Nanobody mutations against 2-amino-4-hydroxy-6-hydroxymethyldihydropteridine pyrophosphokinase

The binder covers a patch of helices and loops, mostly in the C-terminal part of the target, where hydrophobic and aromatic side chains lie beside charged ones. The target is 2-amino-4-hydroxy-6-hydroxymethyldihydropteridine pyrophosphokinase from Pseudomonadota, an enzyme of folate synthesis, and the binder is a 116-residue nanobody (VHH). All structures and binding outcomes here come from computation, not from measurement.

Target sequence: MPQILLSLGSNIEPERNLRLAVRALREQFGQLSLSPVYRTPAVGFDGPSFLNLVAACQSGQSAAAIGKRLKALEDELGRSRGGAKFSSRSIDIDLLTYGDLCAGQGGPNIPRDEILRYAFVLKPLADLVGGQRHPCLKKTYAELWQAFGVTQEPSPVSFDWTGL

Starting nanobody: QVQLQESGGGLVQPGGSLRLSCAASGDISSFRLMGWYRQSPGKQRELVATIFIRGGAFHVYSVKGRFTISRENAKNAWYLQMNSLKPEDTGVYYCHALSGSFRDSWGQGTQVTVSS

Here is the predicted structure of the unmutated complex.
């Protein structure tokens, strides 16, 4: 079964909402490995800081089916927020990779460009699966992180996963 | 807001070479990354190569060994040297940059056509 890598983020009650998201993901996908959690400034707008992490699991579903399932989960977890775009989020859950699928093979846009664009995606990804290779570039996530170059690294935070 | 302009596209025979240039309207020394994407007819835009602020350059595997991304901060430009071109490299090539403030900038695109 393909390994999938997921990006999770929240800046509305993020401790509560990330715990709910991880619980729901484990119910839907089973075993779930988690990176450290990072605090990052909001990108593209003024707002509260985000908590971000990456998760890994395996799934026999297609990339398109997983994408639909993740969107449905976001809607379920965030339905009370009113649907504003490019603003504060109770939860974002994005499919980053699907096995070795490289862009141009149909389905969701995979691997996600955000892996190369944002430290809050790449740093936790490198922490969790640093020895694995980006499907298109064939470089490890640790190598990509080393080359990424930041003036300020993302700030790791303690996060309580107990009871999950 | 930085504006990007590609140049260097054209028609070339298989096995030939082209050098694409991307000129930025402002200082690129603080960009987080710069890159090249391409869009073939009927397909989604795809990453070709990227170069990070610290100089790390990466190429998708289908072009590794044939294409080389580079940059010249003094000229506010980056380049894609394309050697051993194949018909499947045909498409519109776009330069892309991500600023220090996380804003995306895209060029207008330059056509590359590889045909006999």
């Amino acid at each position: 079964m393909p390994q999938i890598l997921l990006s999770l983020g929240s800046n509305i009650e993020p401790e509560r909402n990330l715990r709910l998201a991880v619980r729901a993901l484990r119910e839907q996908f089973g075993q779930l490995s988690l990176s450290p959690v990072y605090r990052t400034p909001a990108v593209g707008f003024d707002g509260p800081s985000f908590l971000n992490l990456v998760a890994a699991c395996q799934s026999g579903q297609s990339a398109a089916a997983i994408g639909k399932r993740l969107k449905a989960l976001e809607d379920e977890l965030g339905r009370s927020r009113g649907g504003a775009k490019f603003s504060s989020r109770s939860i974002d859950i994005d499919l980053l990779t699907y096995g070795d699928l490289c862009a141009g093979q149909g389905g969701p846009n995979i691997p996600r460009d955000e892996i190369l664009r944002y430290a809050f995606v790449l740093k936790p990804l490198a922490d969790l699966v640093g020895g694995q290779r980006h499907p298109c570039l064939k470089k490890t996530y640790a190598e990509l992180w080393q080359a990424f170059g930041v003036t300020q690294e993302p700030s790791p935070v303690s996060f309580d996963w107990t009871g999950l | 807001q930085v504006q990007l302009q590609e140049s260097g596209g054209g028609l070339v025979q298989p096995g030939g070479s082209l050098r694409l240039s991307c000129a930025a309207s402002g200082d690129i020394s603080s960009f987080r990354l710069m890159g090249w994407y391409r869009q073939s007819p009927g397909k989604q835009r795809e990453l070709v190569a990227t170069i990070f602020i610290r100089g790390g350059a990466f190429h998708v595997y289908s072009v590794k060994g044939r294409f080389t991304i580079s940059r010249e901060n003094a000229k506010n430009a980056w380049y894609l040297q394309m050697n051993s071109l194949k018909p499947e490299d045909t498409g519109v090539y776009y330069c892309h940059a991500l600023s220090g403030s996380f804003r995306d900038s895209w060029g207008q695109g330059t056509q590359v056509t590889v045909s006999s």

Residues are numbered sequentially along each chain, not by an antibody scheme. Every mutation is in the nanobody, and each variant is built on and compared with the parent sequence, meaning the best design up to that point.

1. Arg32→Ala + Ala57→Arg + Phe58→Asn + Phe102→Asn is strongly disfavored by the calculation. In the parent, Phe58 in CDR2 rests against target Leu137, Lys139, Leu144 and Ala147, and Phe102 in CDR3 against target Val43 and Tyr118. Binder Arg32 only grazes the target, and Ala57 has no lasting contact. The variant finds no reliable binding position. Replacing two hydrophobic rings with small polar amides is a plausible cause, though the four mutations cannot be separated.

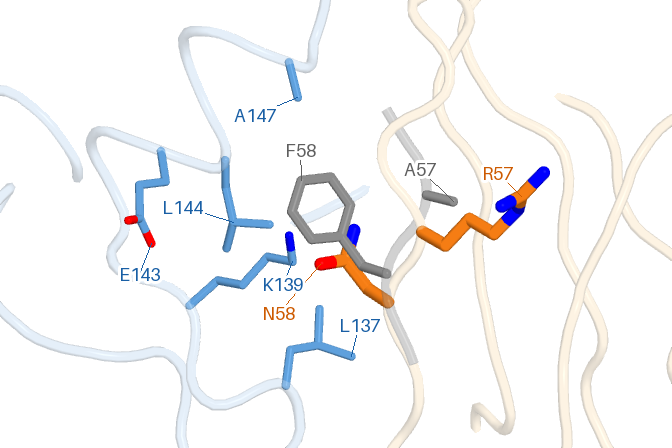
Phe58→Asn and Ala57→Arg near target Leu137, Lys139, Leu144 and Ala147, with old side chains in gray, new ones in orange and target residues in blue. Dashes in these pictures mark polar contacts in a single prediction; the text counts only contacts that most of the models share.

2. Phe58→Ile is predicted to diminish binding sharply. The ring's contacts with target Leu137, Lys139, Leu144 and Ala147 give way to a complex that cannot be modelled with confidence. Isoleucine is also hydrophobic, but it is smaller and branches next to the backbone, so shape probably matters here.

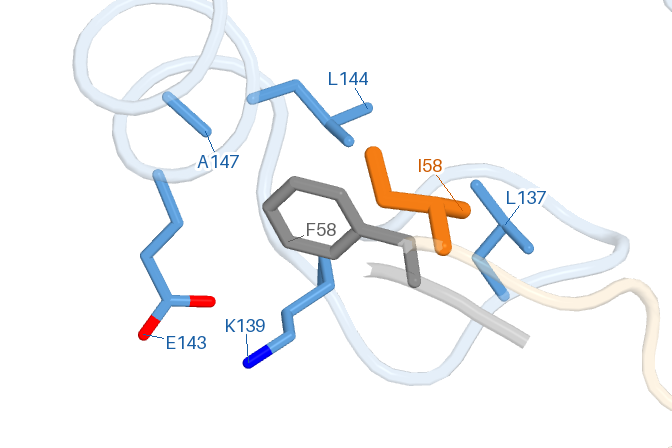
Phe58→Ile beside target Leu137, Lys139, Leu144 and Ala147.

3. With Phe58→Met, predicted affinity decreases steeply. Methionine offers the same target patch a flexible, unbranched chain in place of the ring, and no dependable binding mode emerges. Hydrophobic character alone appears insufficient at this position.

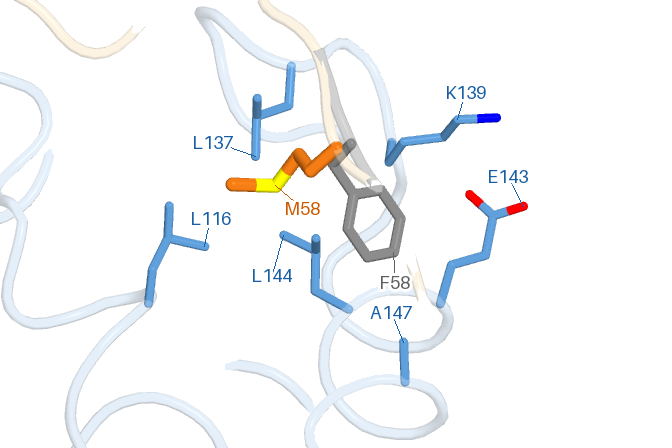
Phe58→Met, overlaid on the parent's pose, near target Leu116, Leu137, Lys139 and Leu144.

4. Arg32→Tyr + Leu33→Phe + Arg54→Ile + Asp104→Tyr comes out far behind in the prediction. In the parent, binder Arg32 brushes target Phe148 and Val150, Leu33 touches target Leu116, Arg54 lies against target Gly149, and Asp104 forms a salt bridge with target Arg117. The variant cannot be placed reliably. It swaps three charges for bulky neutral groups and enlarges a leucine, and any of these could be responsible.

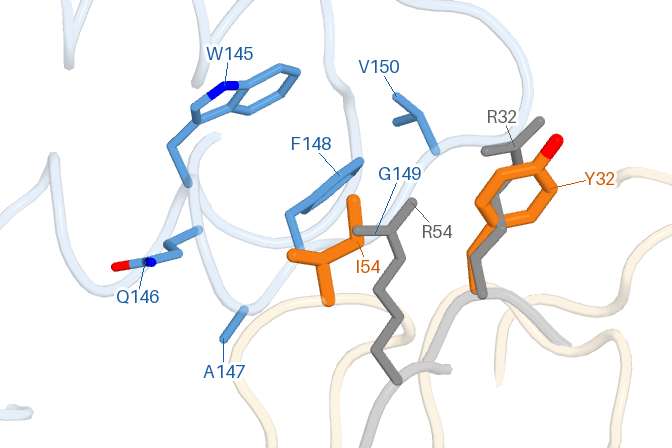
Arg54→Ile and Arg32→Tyr, overlaid on the parent's pose, near target Ala147, Phe148, Gly149 and Val150.

5. Arg54→Ser + Phe58→Leu + Leu98→His + Gly100→His is favored by the calculation and becomes the parent sequence. In CDR2, Ser54 trades the arginine's contact with target Gly149 for a hydrogen bond to the backbone of target Ala147. Leu58 no longer reaches Ala147 but keeps target Leu137, Lys139 and Leu144.

In CDR3, His98 retains the contact with target Arg117 and adds target Tyr118, while position 100 has no steady partner before or after. Binder Glu46, in the framework, also comes to rest on target Gln105. The new hydrogen bond and broader packing may both help, but no single mutation can be credited.

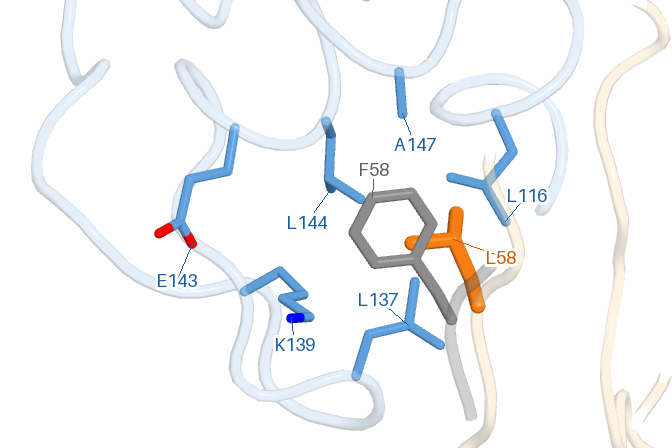
Phe58→Leu among target Leu116, Leu137, Lys139, Leu144 and Ala147.

6. For Ser54→Asp, the predicted effect is strongly negative. The serine hydrogen-bonds to the backbone of target Ala147, whereas the variant has no credible bound position. If the partner is the backbone carbonyl, a likely explanation is that aspartate cannot donate to it and brings a negative charge close to the oxygen.

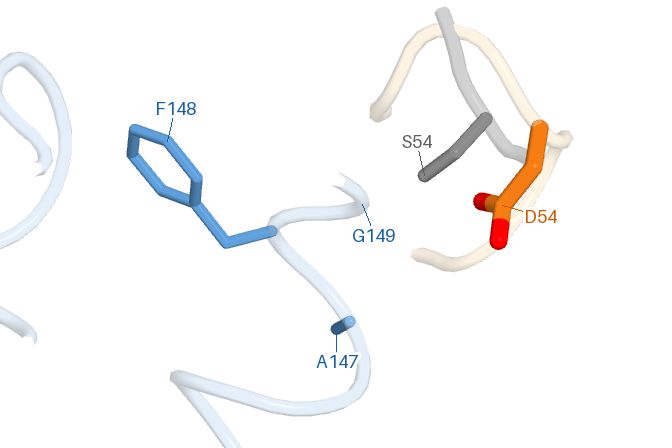
Ser54→Asp, overlaid on the parent's pose, beside target Ala147, Phe148 and Gly149.

7. Arg32→Lys + Leu33→Met + Thr50→Gln + Phe102→Leu is heavily disfavored by the calculation. In this parent, Arg32 in CDR1 hydrogen-bonds to the backbone of target Arg117 and lies against both that residue and target Phe148. Binder Phe102 covers target Val43, Tyr118 and Phe120, while Leu33 and Thr50 make only glancing contact. The variant's placement is uncertain. Lysine keeps the charge but lacks arginine's flat guanidinium group, and leucine lacks the ring, so either loss could contribute.

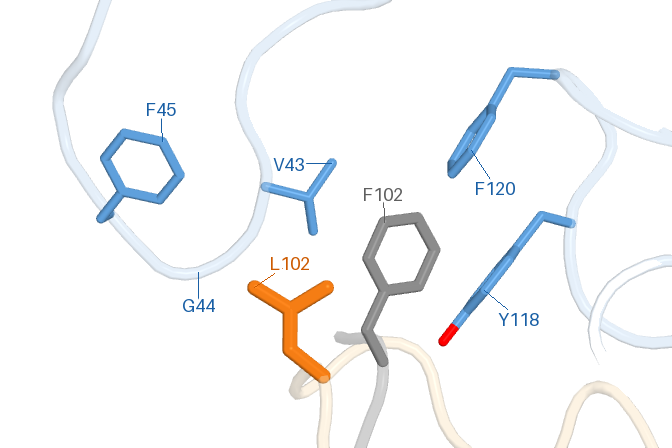
Phe102→Leu, overlaid on the parent's pose, near target Val43, Tyr118 and Phe120.

8. His98→Phe is predicted to boost binding, and this variant is the new parent. Both rings sit against target Arg117 and Tyr118. A larger, nonpolar ring may suit the flat faces of arginine and tyrosine better, although the unchanged partners do not establish that. The predicted gain comes even though binder Tyr37 loses a hydrogen bond to target Arg117 and binder Glu46 leaves target Gln105.

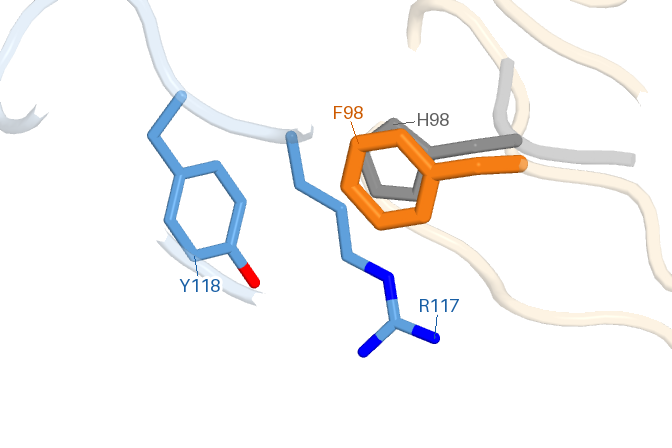
His98→Phe beside target Arg117 and Tyr118.

9. Leu58→Ile comes out behind in the prediction. Isoleucine touches the same target residues as leucine, Leu137, Lys139 and Leu144, but nearby binder Val60 loses its contact with target Cys136. The two side chains are isomers, so moving the branch toward the backbone presumably disturbs the local fit, in keeping with variant 2.

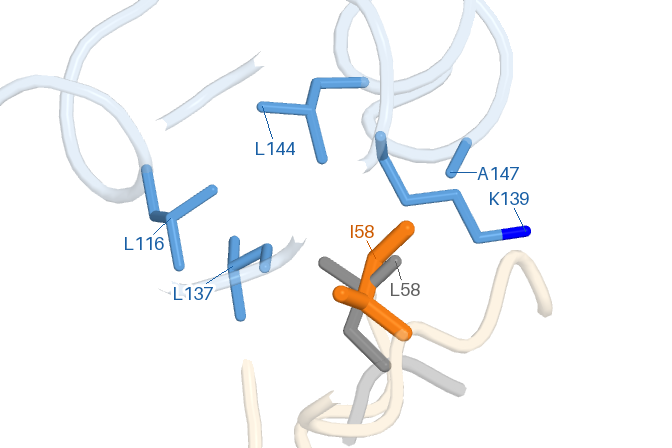
Leu58→Ile among target Leu137, Lys139, Leu144 and Ala147.

10. Predicted affinity decreases greatly with Arg32→Ile + Leu58→Ile. Binder Ile32 still touches target Phe148 but cannot make the arginine's hydrogen bond to the backbone of target Arg117. Ile58 keeps its partners, and binder Val60 again leaves target Cys136. Framework Tyr37 loses both its hydrogen bond and its packing with target Asp113, while binder Ser54 gains a contact with target Gly149. The predicted drop exceeds that for Leu58→Ile alone, which points to an added cost from replacing Arg32.

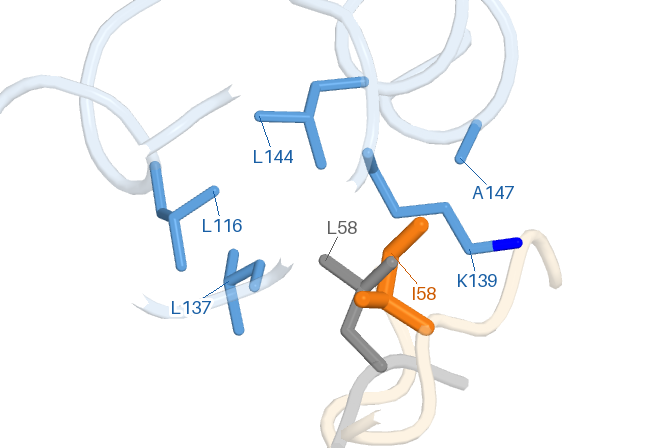
Leu58→Ile near target Leu116, Leu137, Lys139 and Leu144.

11. Arg32→Ile + Ile53→Asn has a large negative predicted effect. Position 53 in CDR2 makes no steady contact with either side chain. Binder Ile32 stays on target Phe148, but the hydrogen bond to the Arg117 backbone disappears, and binder Tyr37 again separates from target Asp113. Seeing these losses in both Ile32 variants suggests that Arg32 helps seat the neighboring framework, although an indirect effect of Asn53 remains possible.

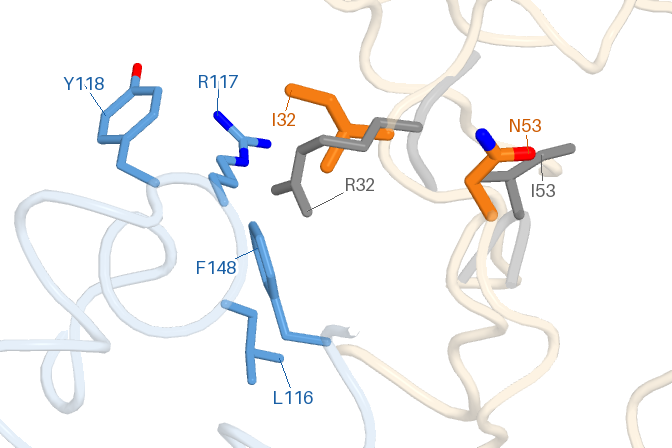
Arg32→Ile and Ile53→Asn, shown with target Leu116, Arg117, Tyr118 and Phe148.

12. With Phe102→Tyr + Asp104→Ser, predicted affinity increases, and both CDR3 mutations pass into the parent sequence. Binder Phe102 touches only target Tyr118 in the preceding design, whereas Tyr102 spreads across target Val43, Tyr118 and Phe120. Ser104 gives up the salt bridge to target Arg117 and only skims that residue, while binder Tyr37 regains its hydrogen bond to it. Wider ring packing and the restored bond may outweigh the lost ion pair, but neither mutation is tested alone.

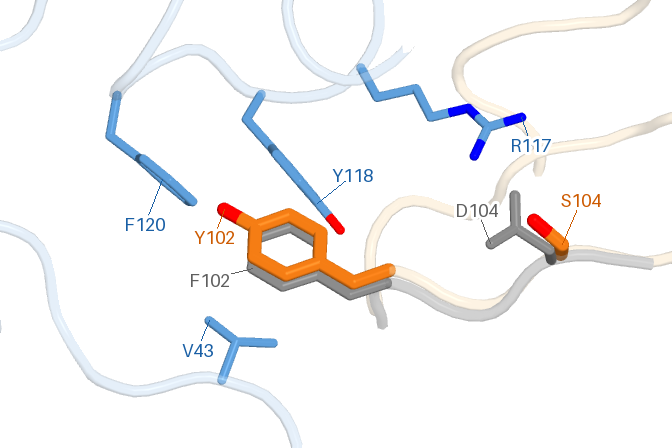
Phe102→Tyr and Asp104→Ser near target Val43, Arg117, Tyr118 and Phe120.

13. Phe52→Thr + Leu58→Ile + His59→Phe + Ser101→Tyr falls well behind in the prediction. The parent's Phe52 lies on target Ala147 and Phe148, and its Leu58 on target Leu137, Lys139 and Leu144. Binder His59 just reaches target Cys136 and Leu137, and Ser101 just reaches target Val43. No trustworthy arrangement is found for the variant. Ile58 is already unfavorable on its own, and removing the Phe52 ring or crowding the edges with new rings could add to the cost.

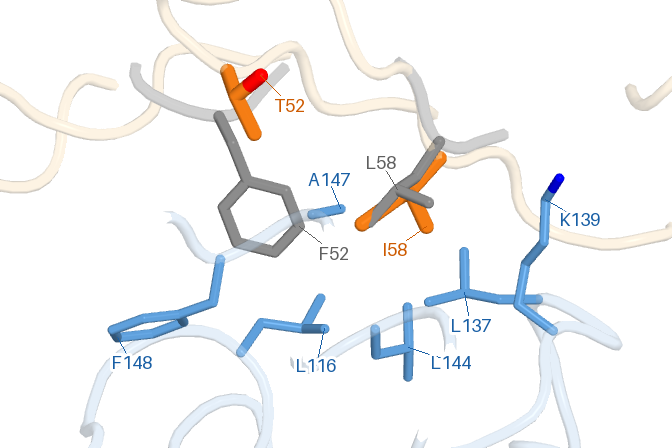
Leu58→Ile and Phe52→Thr, overlaid on the parent's pose, near target Leu137, Leu144, Ala147 and Phe148.

14. Ser54→Arg + Leu58→Asn + Phe98→Tyr + Tyr102→Asn is predicted to diminish binding greatly. Binder Arg54 returns to target Gly149, giving up the hydrogen bond to target Ala147. Asn58 keeps target Leu137 and hydrogen-bonds to target Lys139, but loses Leu144. Tyr98 holds target Arg117 without Tyr118. Asn102 keeps Tyr118 and gains a backbone hydrogen bond to Arg117, but abandons target Val43 and Phe120.

Elsewhere, binder Leu33 leaves target Arg117, and binder Tyr37 loses its hydrogen bonds to target Asp113 and Arg117. The new polar contacts apparently cannot repay the packing and hydrogen bonds lost across the interface.

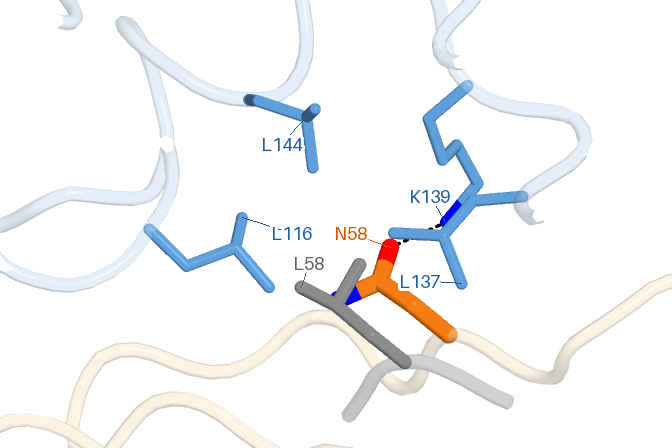
Leu58→Asn beside target Leu116, Leu137, Lys139 and Leu144.

15. The calculation strongly disfavors Leu33→Trp + His96→Asp + Phe98→Trp + Ser104→Lys. All four positions surround target Arg117 in the parent: Leu33 touches it and target Leu116, His96 hydrogen-bonds to it, Phe98 covers it and target Tyr118, and Ser104 lies at its edge. The variant has no well-defined bound position. Two tryptophans may overcrowd the site, and lysine may repel the arginine despite the added aspartate.

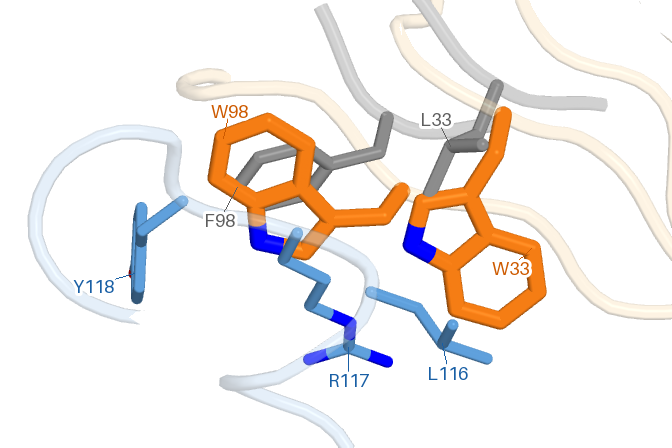
Phe98→Trp and Leu33→Trp, overlaid on the parent's pose, near target Leu116, Arg117 and Tyr118.

16. Leu33→Asn + Ser104→Arg lowers predicted affinity by a wide margin. The first mutation removes hydrophobic packing on target Leu116 and Arg117, and the second puts a positive charge where serine lightly touches Arg117. The variant cannot be positioned with any certainty, and either change, or both, could explain the result.

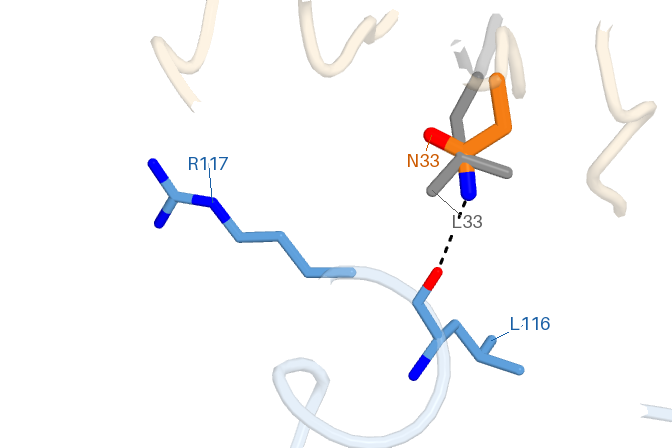
Leu33→Asn, overlaid on the parent's pose, beside target Leu116 and Arg117.

The best design overall is variant 12, which comes out far ahead of the start in the prediction and has a confidently modelled interface. It carries Arg54→Ser + Phe58→Leu + Leu98→Phe + Gly100→His + Phe102→Tyr + Asp104→Ser.

Final nanobody: QVQLQESGGGLVQPGGSLRLSCAASGDISSFRLMGWYRQSPGKQRELVATIFISGGALHVYSVKGRFTISRENAKNAWYLQMNSLKPEDTGVYYCHAFSHSYRSSWGQGTQVTVSS

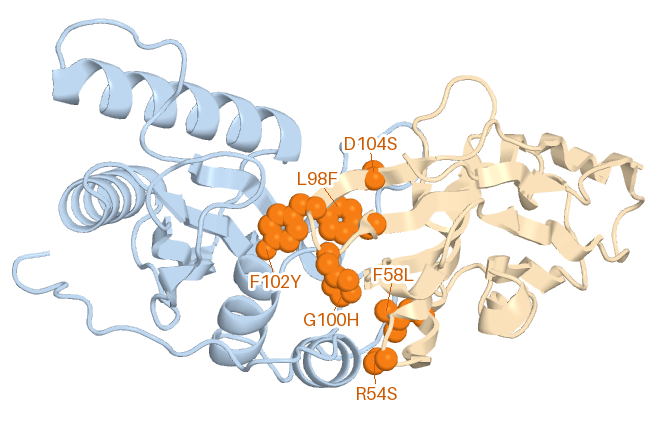
The whole final complex, with the target in pale blue, the binder in pale orange and side chains that differ from the start as orange spheres.

On this target, the predictions favor a binder that surrounds Arg117 with packing and hydrogen bonds. Binder Arg32 bonds to its backbone, Tyr37 and His96 add further hydrogen bonds, and Leu33 and Phe98 lie against it. Phenylalanine is preferred to histidine at binder position 98, and an aromatic ring at 102, tyrosine in the final design, covers target Val43, Tyr118 and Phe120. The salt bridge from position 104 appears dispensable, at least alongside Tyr102.

In CDR2, the predictions favor leucine at 58 against target Leu137, Lys139 and Leu144, with Phe52 on target Ala147 and Phe148 and a small, neutral serine at 54 bonding to the Ala147 backbone. The framework completes the modelled interface: Tyr37 bonds to target Asp113, Tyr61 pairs backbone to backbone with target Cys136, and Ser40, Lys43 and Glu46 gather around target Gln105.

The clearest things to avoid, according to the predictions, are isoleucine or methionine at 58, aspartate at 54 and the loss of Arg32. Asparagine at 58 or 102, replacements for Leu33, tryptophan at 98 and a positive charge at 104 occur only in disfavored combinations, so the evidence against each is less direct.